Target sequence: MSTSSEIFAQIAFLSTKNGGRSVPFGQGFSPKLVFDSSPCEYFTIFNLSDSDTLFPGDQIKLQLQIKGNPGIHLHKGASFILLEGQRTIGSGTIMDILSEQ

Starting antibody Fv: VH: DVQLQESGPSLVKPSQTLSLTCSVTGDSITSLDNSWIRKFPGNRLEYMGYVFIDGSTHYNPSLKSRISITRDTSKNQYYLDLNSVTTEDTATYYCANDLMEYWGQGTLVTVSA VL: DIVLTQSPATLSVTPGNSVSLSCRASQSVSINLHWYQQKSHESPRLLIKFASQSLSGIPSRFSGSGSGTDFTLSINSVETEDFGMYFCQQDYLNRITFGGGTKLEIK

Modelled complex:
């Protein structure tokens, strides 16, 4: 069973100097998300086109999907971090919830 | 409901700094993105910038050298400073928040010698 | 910058008729396109968010469609209160811009 939610979030990616990613990222970027309120990890899908490229240190707003069921942790104003493996590569805040499953 | 009210001078001389206040009621400015937008004569809207929940800022690149947006969370207010104004900065200035869903009434600022 | 081109600049309509307003982006903005109404001496009012999502308190005669570069705001059976300016706005990847607007006026 696949459960997902689509959110609009503001995200600040850590610069490479501050321990973030060392290379740009684009379509297919799929970090894990952890809400500040829970230790659970969720897979994500970022809504980027083929021609979009994001860089360490960027501050952006975009849609992304969160896979799984976060329950009460999924709300407008919720804070989270983004992980690649065990490395924190960014943080963000939910600005709007576009859909929930 | 969130309500916003702009305040500040209606007349500013060229080369001065335009300073405006947005007073917010109904929610904390630390729960919302807090934007400034202006409308020029002729109905052209321009996004100016915002201060985010965490206090970080984002500015329209065309204004980045002249604009500063700050806030005072204890007063639930945020501010616009636009440096070195010219007559082309004459506009109605709006504050808005929550992804520009809630807007103030707007305040006309005229830049004139 | 992402340029939003709205057409027509002015649209004259008899109340009761239906209209469509166009917003075209210079590059894809996905579904990150929002529509505002602004009547004389009022603040902008959000009508439609994310291309097609309705908002509470907005009459159902307003609807939005499109994705990518080509977006439409439709008004079924225009009412006299609908006359005014209409703006599209996009926020794709935090590059916030507005269209030039369409004036909806009585024919």
């Amino acid at each position: 069973m696949s459960t997902s939610s689509e959110i609009f979030a503001q995200i600040a990616f850590l610069s490479t100097k501050n321990g973030g990613r060392s290379v740009p990222f684009g379509q297919g970027f799929s970090p894990k998300l952890v809400f500040d309120s829970s230790p659970c990890e969720y897979f994500t899908i970022f809504n980027l086109s083929d021609s979009d490229t994001l860089f360490p240190g960027d501050q952006i707003k975009l849609q992304l999907q969160i896979k799984g069921n976060p329950g009460i942790h999924l709300h407008k104003g919720a804070s989270f971090i983004l992980l690649e493996g065990q490395r924190t590569i960014g943080s963000g805040t939910i600005m709007d919830i576009l859909s929930e499953q | 409901d969130v309500q916003l009210q702009e305040s500040g001078p209606s007349l500013v001389k060229p080369s001065q700094t335009l300073s405006l206040t947005c007073s917010v009621t109904g929610d904390s400015i630390t729960s919302l993105d807090n934007s400034w937008i202006r409308k020029f004569p002729g109905n052209r809207l321009e996004y100016m910038g915002y201060v985010f929940i965490d206090g970080s800022t984002h500015y329209n690149p065309s204004l980045k050298s002249r604009i500063s947006i700050t806030r005072d969370t204890s007063k639930n207010q945020y501010y616009l400073d636009l440096n070195s104004v010219t007559t082309e900065d004459t506009a109605t200035y709006y504050c808005a928040n929550d992804l520009m869903e809630y807007w103030g009434q707007g305040t006309l600022v005229t830049v004139s010698a | 910058d992402i340029v939003l081109t709205q057409s027509p600049a002015t649209l004259s309509v008899t109340p009761g008729n239906s209209v469509s307003l166009s917003c075209r982006a210079s590059q894809s903005v996905s579904i990150n396109l929002h529509w505002y109404q602004q009547k004389s001496h009022e603040s902008p009012r959000l009508l439609i968010k994310f291309a097609s999502q309705s908002l509470s308190g907005i009459p159902s005669r307003f609807s939005g469609s499109g994705s990518g570069t080509d977006f439409t705001l439709s008004i079924n059976s225009v009412e006299t209160e609908d006359f005014g300016m209409y703006f599209c706005q996009q926020d794709y990847l935090n590059r916030i811009t507005f269209g030039g607007g369409t004036k909806l006026e009585i024919k």

The target was a translation elongation factor EFTu/EF1A C-terminal domain-containing protein from a Flavobacteriales bacterium. Below, H: and L: mark the antibody's heavy and light chains, target residues have no prefix, and numbering is sequential along each chain. All structures and effects on binding are computed estimates, not measurements.

The site combined a hydrophobic patch (F8, M95, L98) with charged and polar neighbours. H:L99, L:F50 and L:D91 gathered around F8, while H:Y50 and H:F52 lay against Q10. Salt bridges joined H:D33 to K61, H:D98 to K76 and L:K49 to D96, and the light chain reached loop residues N47 and D52. Each mutant was built on, and compared with, the incumbent, the best design so far.

## Mutant 1: H:L99Y

H:L99Y was predicted to be strongly deleterious. The CDR-H3 leucine had packed against F8 and M95, and the mutant could not be placed reliably on the target. Tyrosine was probably too bulky for that space.

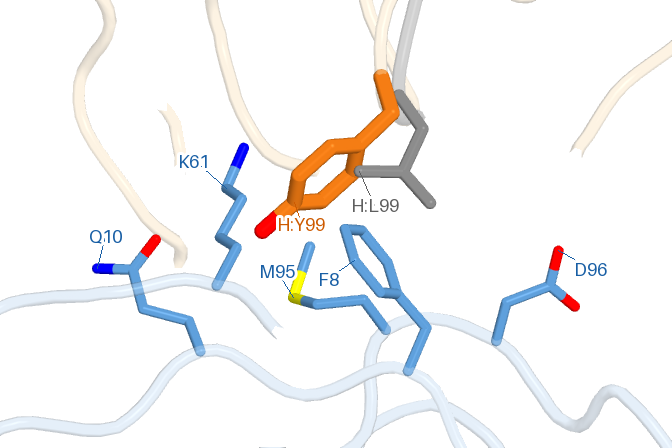
H:L99Y laid onto the earlier pose near F8, K61 and M95, with the old side chain gray, the new one orange and target residues blue. In every panel, a dashed line is a polar contact in that particular model; the discussion ignores those that don't recur across predictions.

## Mutant 2: L:Y92G

With L:Y92G, computed binding fell sharply. This CDR-L3 tyrosine had rested on D52 and hydrogen-bonded to it. Glycine can supply neither the ring nor the hydroxyl, and no dependable pose emerged.

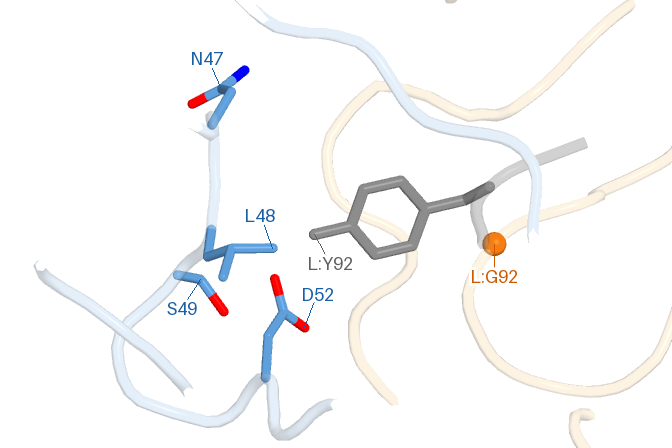
L:Y92G beside N47, L48, S49 and D52.

## Mutant 3: L:S30N and L:I31Q

Together, L:S30N and L:I31Q raised computed binding. In CDR-L1, serine had hydrogen-bonded to N47; asparagine kept that link, packed against N47 and added hydrogen bonds to its backbone and to S49. L:Q31 only grazed E6 and Q63, much as isoleucine had grazed Q63 and L98. L:Y92 also gained a bond to the S49 backbone. A richer polar network may explain the gain, though neither edit was isolated. Both entered the incumbent.

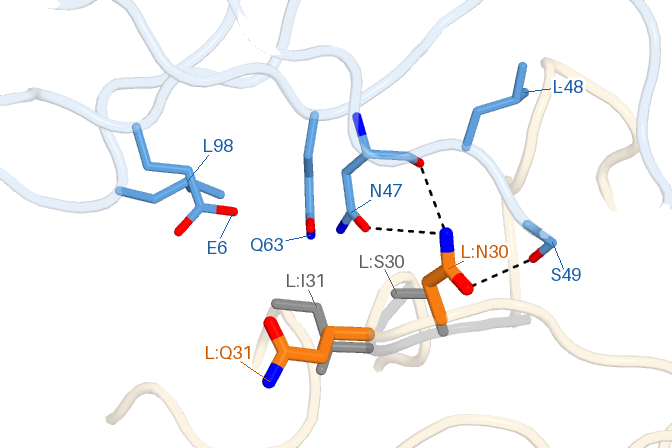
L:S30N and L:I31Q with E6, N47, S49, Q63 and L98.

## Mutant 4: H:F52H and L:D91R

The pairing of H:F52H and L:D91R was predicted to be highly deleterious. The CDR-H2 phenylalanine had covered Q10, T93 and M95, and the CDR-L3 aspartate had touched F8. The mutant's pose was uncertain; a more polar ring or a bulky positive charge could each have been responsible.

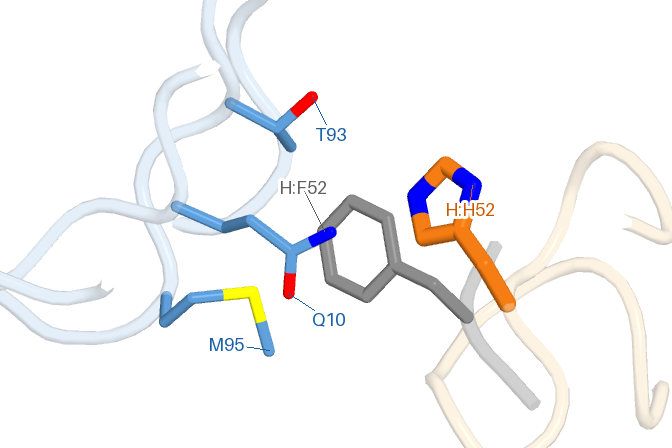
H:F52H laid onto the earlier pose near Q10, T93 and M95.

## Mutant 5: H:D98E

H:D98E sent computed binding far down, leaving no reliable pose. The CDR-H3 aspartate had formed a salt bridge with K76. Glutamate keeps the charge but is one carbon longer, so reach or loop geometry apparently mattered too.

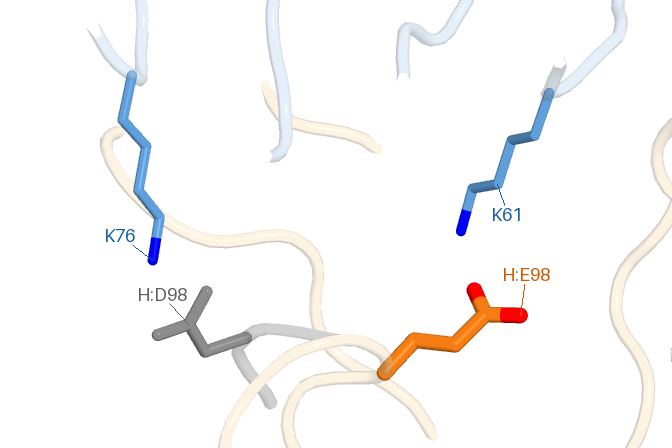
H:D98E laid onto the earlier pose near K61 and K76.

## Mutant 6: L:F50G and L:D91E

Computed binding dropped steeply with L:F50G and L:D91E. The CDR-L2 phenylalanine had lain across F8, D96 and L98. Removing it presumably stripped cover from that patch, while the longer acid may have crowded F8. No trustworthy pose was available to check either idea.

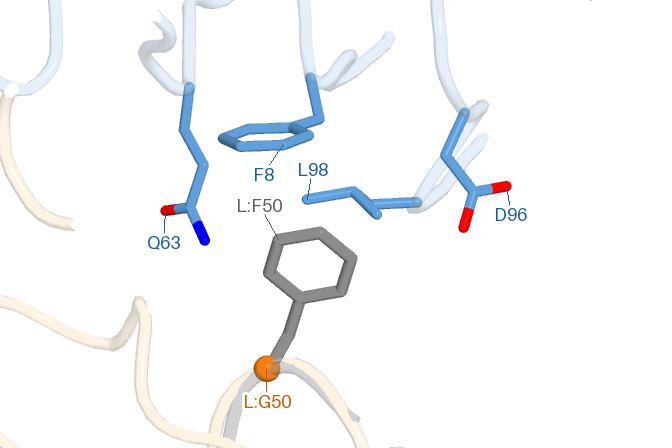
L:F50G laid onto the earlier pose near F8, D96 and L98.

## Mutant 7: H:D98E and L:L93P

Combining H:D98E with L:L93P was predicted to be severely deleterious, and the pose was unresolved. L:L93 had packed against D52, L54, I60 and L62, with a backbone hydrogen bond to K61. Proline could distort this part of CDR-L3, but H:D98E had already been damaging alone, so proline's effect remained unknown.

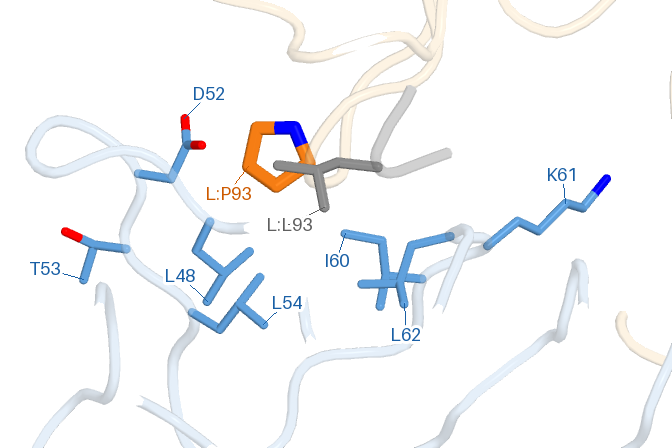
L:L93P among D52, L54, I60, K61 and L62.

## Mutant 8: L:N30S and L:F50W

L:N30S plus L:F50W greatly lowered computed binding. The first undid the asparagine that bonded to N47 and S49, and the second enlarged the ring over F8, D96 and L98. With no settled pose, tryptophan was only the likelier suspect, since the starting design had accommodated serine.

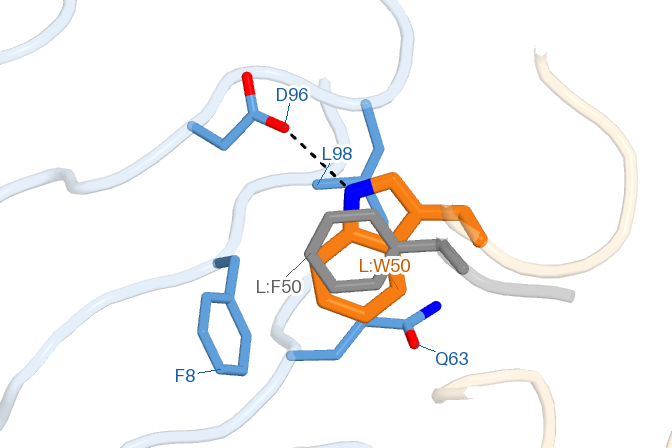
L:F50W near F8, Q63, D96 and L98.

## Mutant 9: H:D33E and L:N30L

With H:D33E and L:N30L, computed binding rose sharply. The CDR-H1 glutamate kept aspartate's salt bridge to K61 and its contact with M95. L:L30 traded asparagine's hydrogen bonds for packing on N47, L48 and S49. Meanwhile H:L32 settled against K76, G77 and M95, although L:N32 lost its bond to Q63 and CDR-L3 lost contact with L62. The new heavy-chain packing may have driven the gain, but neither edit could be credited alone. This mutant became the incumbent.

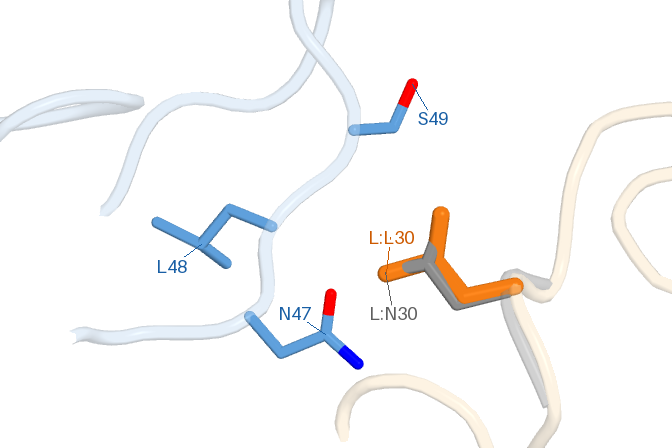
L:N30L beside N47, L48 and S49.

## Mutant 10: L:F50Q and L:D91F

L:F50Q with L:D91F was predicted to be very deleterious. Both original residues had contacted F8, and the mutant had no convincing pose. An aromatic ring at L:91 apparently could not stand in for the one lost at L:50, and may itself have fitted poorly.

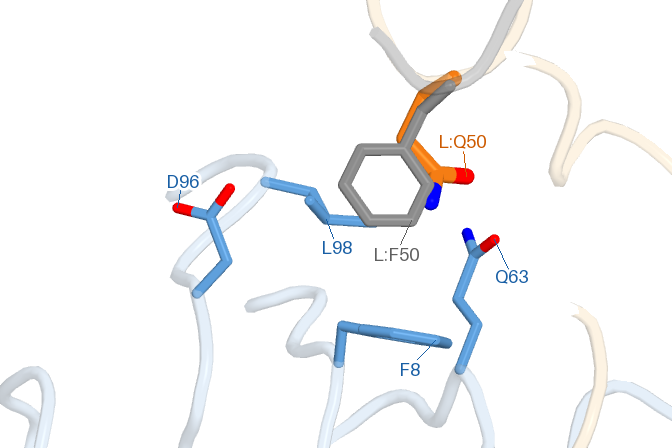
L:F50Q laid onto the earlier pose near F8, D96 and L98.

## Mutant 11: L:N32I

L:N32I was predicted to be beneficial. Asparagine had only brushed F8, whereas isoleucine packed against it, plausibly a better match for a nonpolar ring. L:Q31 now bonded to Q63 and touched L98, and L:D91 gained a salt bridge to K61. In exchange, H:Y50 and the L:L93 backbone lost hydrogen bonds to K61, and L:L30 left S49. The edit joined the incumbent.

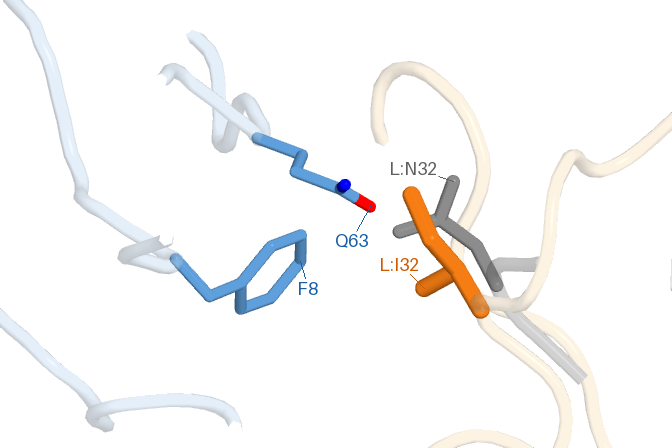
L:N32I next to F8 and Q63.

## Mutant 12: H:Y50R and H:F52I

H:Y50R and H:F52I brought computed binding far down. Tyrosine had bonded to Q10 and packed on Q10 and K61; arginine instead put a positive charge near K61. Isoleucine only skimmed Q10 and Q59, giving up phenylalanine's contacts with T93 and M95, and H:L32 came away too. Repulsion and lost packing probably outweighed new CDR-L1 contacts with Q63.

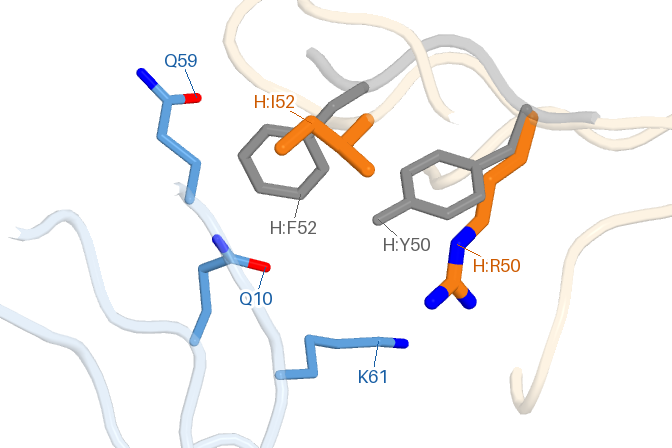
H:F52I and H:Y50R near Q10, Q59 and K61, with the old binder laid onto the new pose.

## Mutant 13: L:L30S

L:L30S was predicted to be neutral. Serine replaced leucine's packing on N47 with a hydrogen bond, while L:Y92 lost its bonds to S49 and L:L93 regained L62. The position seemed tolerant, hinting that leucine was not the main source of mutant 9's gain. The incumbent kept L:L30.

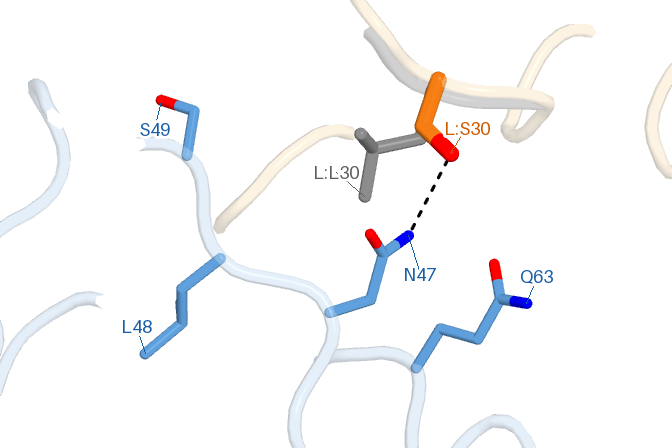
L:L30S with N47, L48, S49 and Q63.

## Mutant 14: H:L99Q and L:D91Y

Computed binding went down with H:L99Q and L:D91Y. Glutamine retained leucine's contact with F8 but not those with K61 and M95. Tyrosine touched F8 and K61, replacing aspartate's salt bridge with a hydrogen bond. Reduced hydrophobic cover and the lost charge pair were both plausible causes.

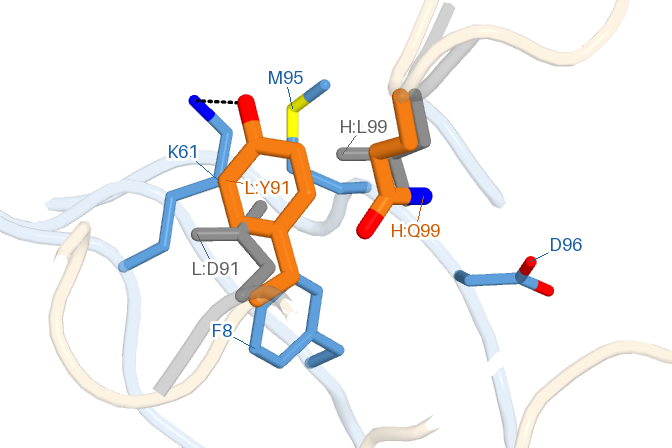
H:L99Q and L:D91Y around F8, K61, M95 and D96.

## Mutant 15: L:Y92G and L:L93G

The double edit L:Y92G and L:L93G was predicted to be strongly deleterious. Tyrosine had bonded to S49 and D52, and leucine had packed on D52 and I60. Neither glycine held a lasting contact, and L:N94 also let go of I60 and K61. As in mutant 2, CDR-L3 seemed to need side chains here.

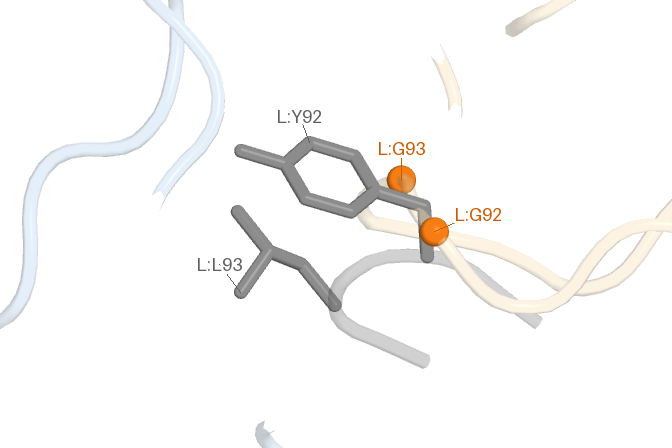
L:L93G and L:Y92G, with the old binder laid onto the new pose and no target residue close enough to draw.

## Mutant 16: H:S56R and H:D98G

H:S56R together with H:D98G cut computed binding heavily. In CDR-H2, arginine packed on Q59 where serine had hydrogen-bonded to it. Glycine gave up the K76 salt bridge, and H:L32 lost its packing. Given mutant 5, losing the aspartate was the likelier cause.

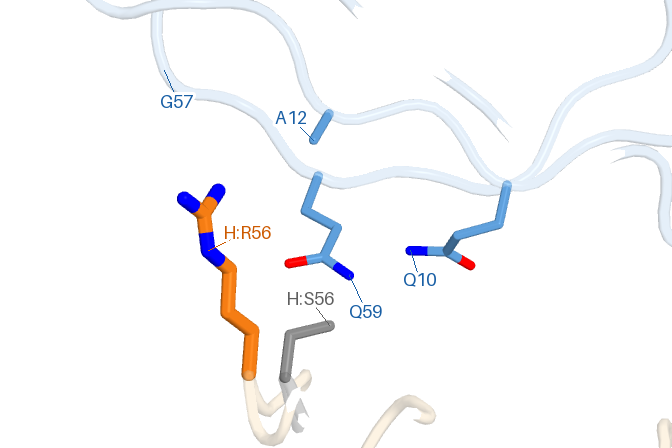
H:S56R near Q10, A12, G57 and Q59.

## Mutant 17: L:I96T

Computed binding was essentially unchanged by L:I96T. The CDR-L3 isoleucine had been at the fringe of K61, and threonine made no stable target contact, so there was probably little to lose. The edit was not kept.

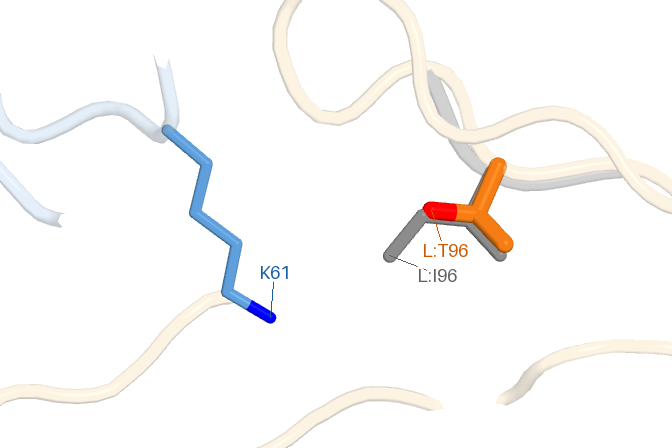
L:I96T near K61.

## Mutant 18: H:L99I and L:Q53Y

H:L99I and L:Q53Y were jointly predicted to be deleterious. Isoleucine kept F8 and M95 but exchanged K61 for D96. In CDR-L2, tyrosine preserved glutamine's packing on L98 and added a bond to its backbone. Elsewhere, L:Y92 lost a bond to S49 and L:L93 left I60. These small shifts did not clearly explain the decline.

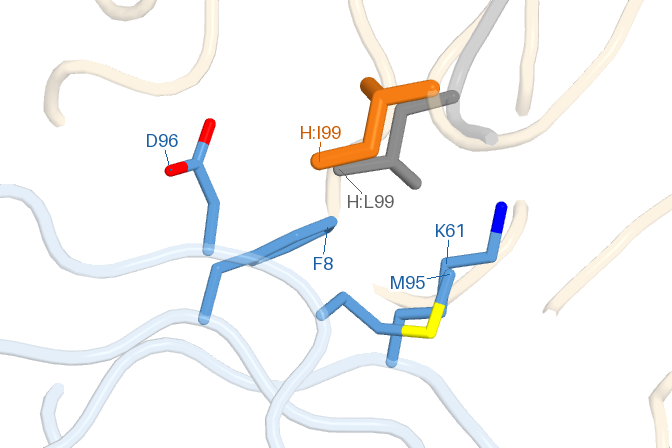
H:L99I among F8, K61, M95 and D96.

## What the target wants

Mutant 11 was the best design, carrying H:D33E, L:S30L, L:I31Q and L:N32I relative to the start. Its computed binding was far higher, and its interface was modelled with confidence.

Final sequence: VH: DVQLQESGPSLVKPSQTLSLTCSVTGDSITSLENSWIRKFPGNRLEYMGYVFIDGSTHYNPSLKSRISITRDTSKNQYYLDLNSVTTEDTATYYCANDLMEYWGQGTLVTVSA VL: DIVLTQSPATLSVTPGNSVSLSCRASQSVLQILHWYQQKSHESPRLLIKFASQSLSGIPSRFSGSGSGTDFTLSINSVETEDFGMYFCQQDYLNRITFGGGTKLEIK

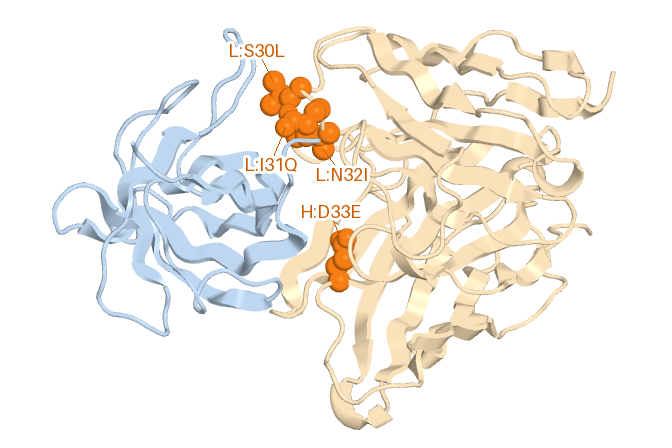
The final complex, with the target pale blue, the binder pale orange and the side chains that differ from the start as orange spheres.

The predictions favor closely fitted hydrophobic cover over F8, M95 and L98: leucine at H:99, phenylalanine at L:50 and isoleucine at L:32, with H:L32 packing alongside. They favor aromatic rings at H:50 and H:52 over Q10, and tyrosine at L:92 against S49 and D52, supported by L:L93 and L:N94 at I60.

Around this core, they favor complementary charges: H:E33 and L:D91 facing K61, the short H:D98 facing K76, and L:K49, never varied, facing D96. L:Q31 offers a polar partner for Q63, while L:30 and L:96 appear to allow some choice.

The clearest things to avoid are tyrosine at H:99, glutamate at H:98 and glycine at L:92, each predicted to be deleterious alone. Paired edits also argue, less directly, against positive charge near K61 and against replacing L:F50 or H:F52.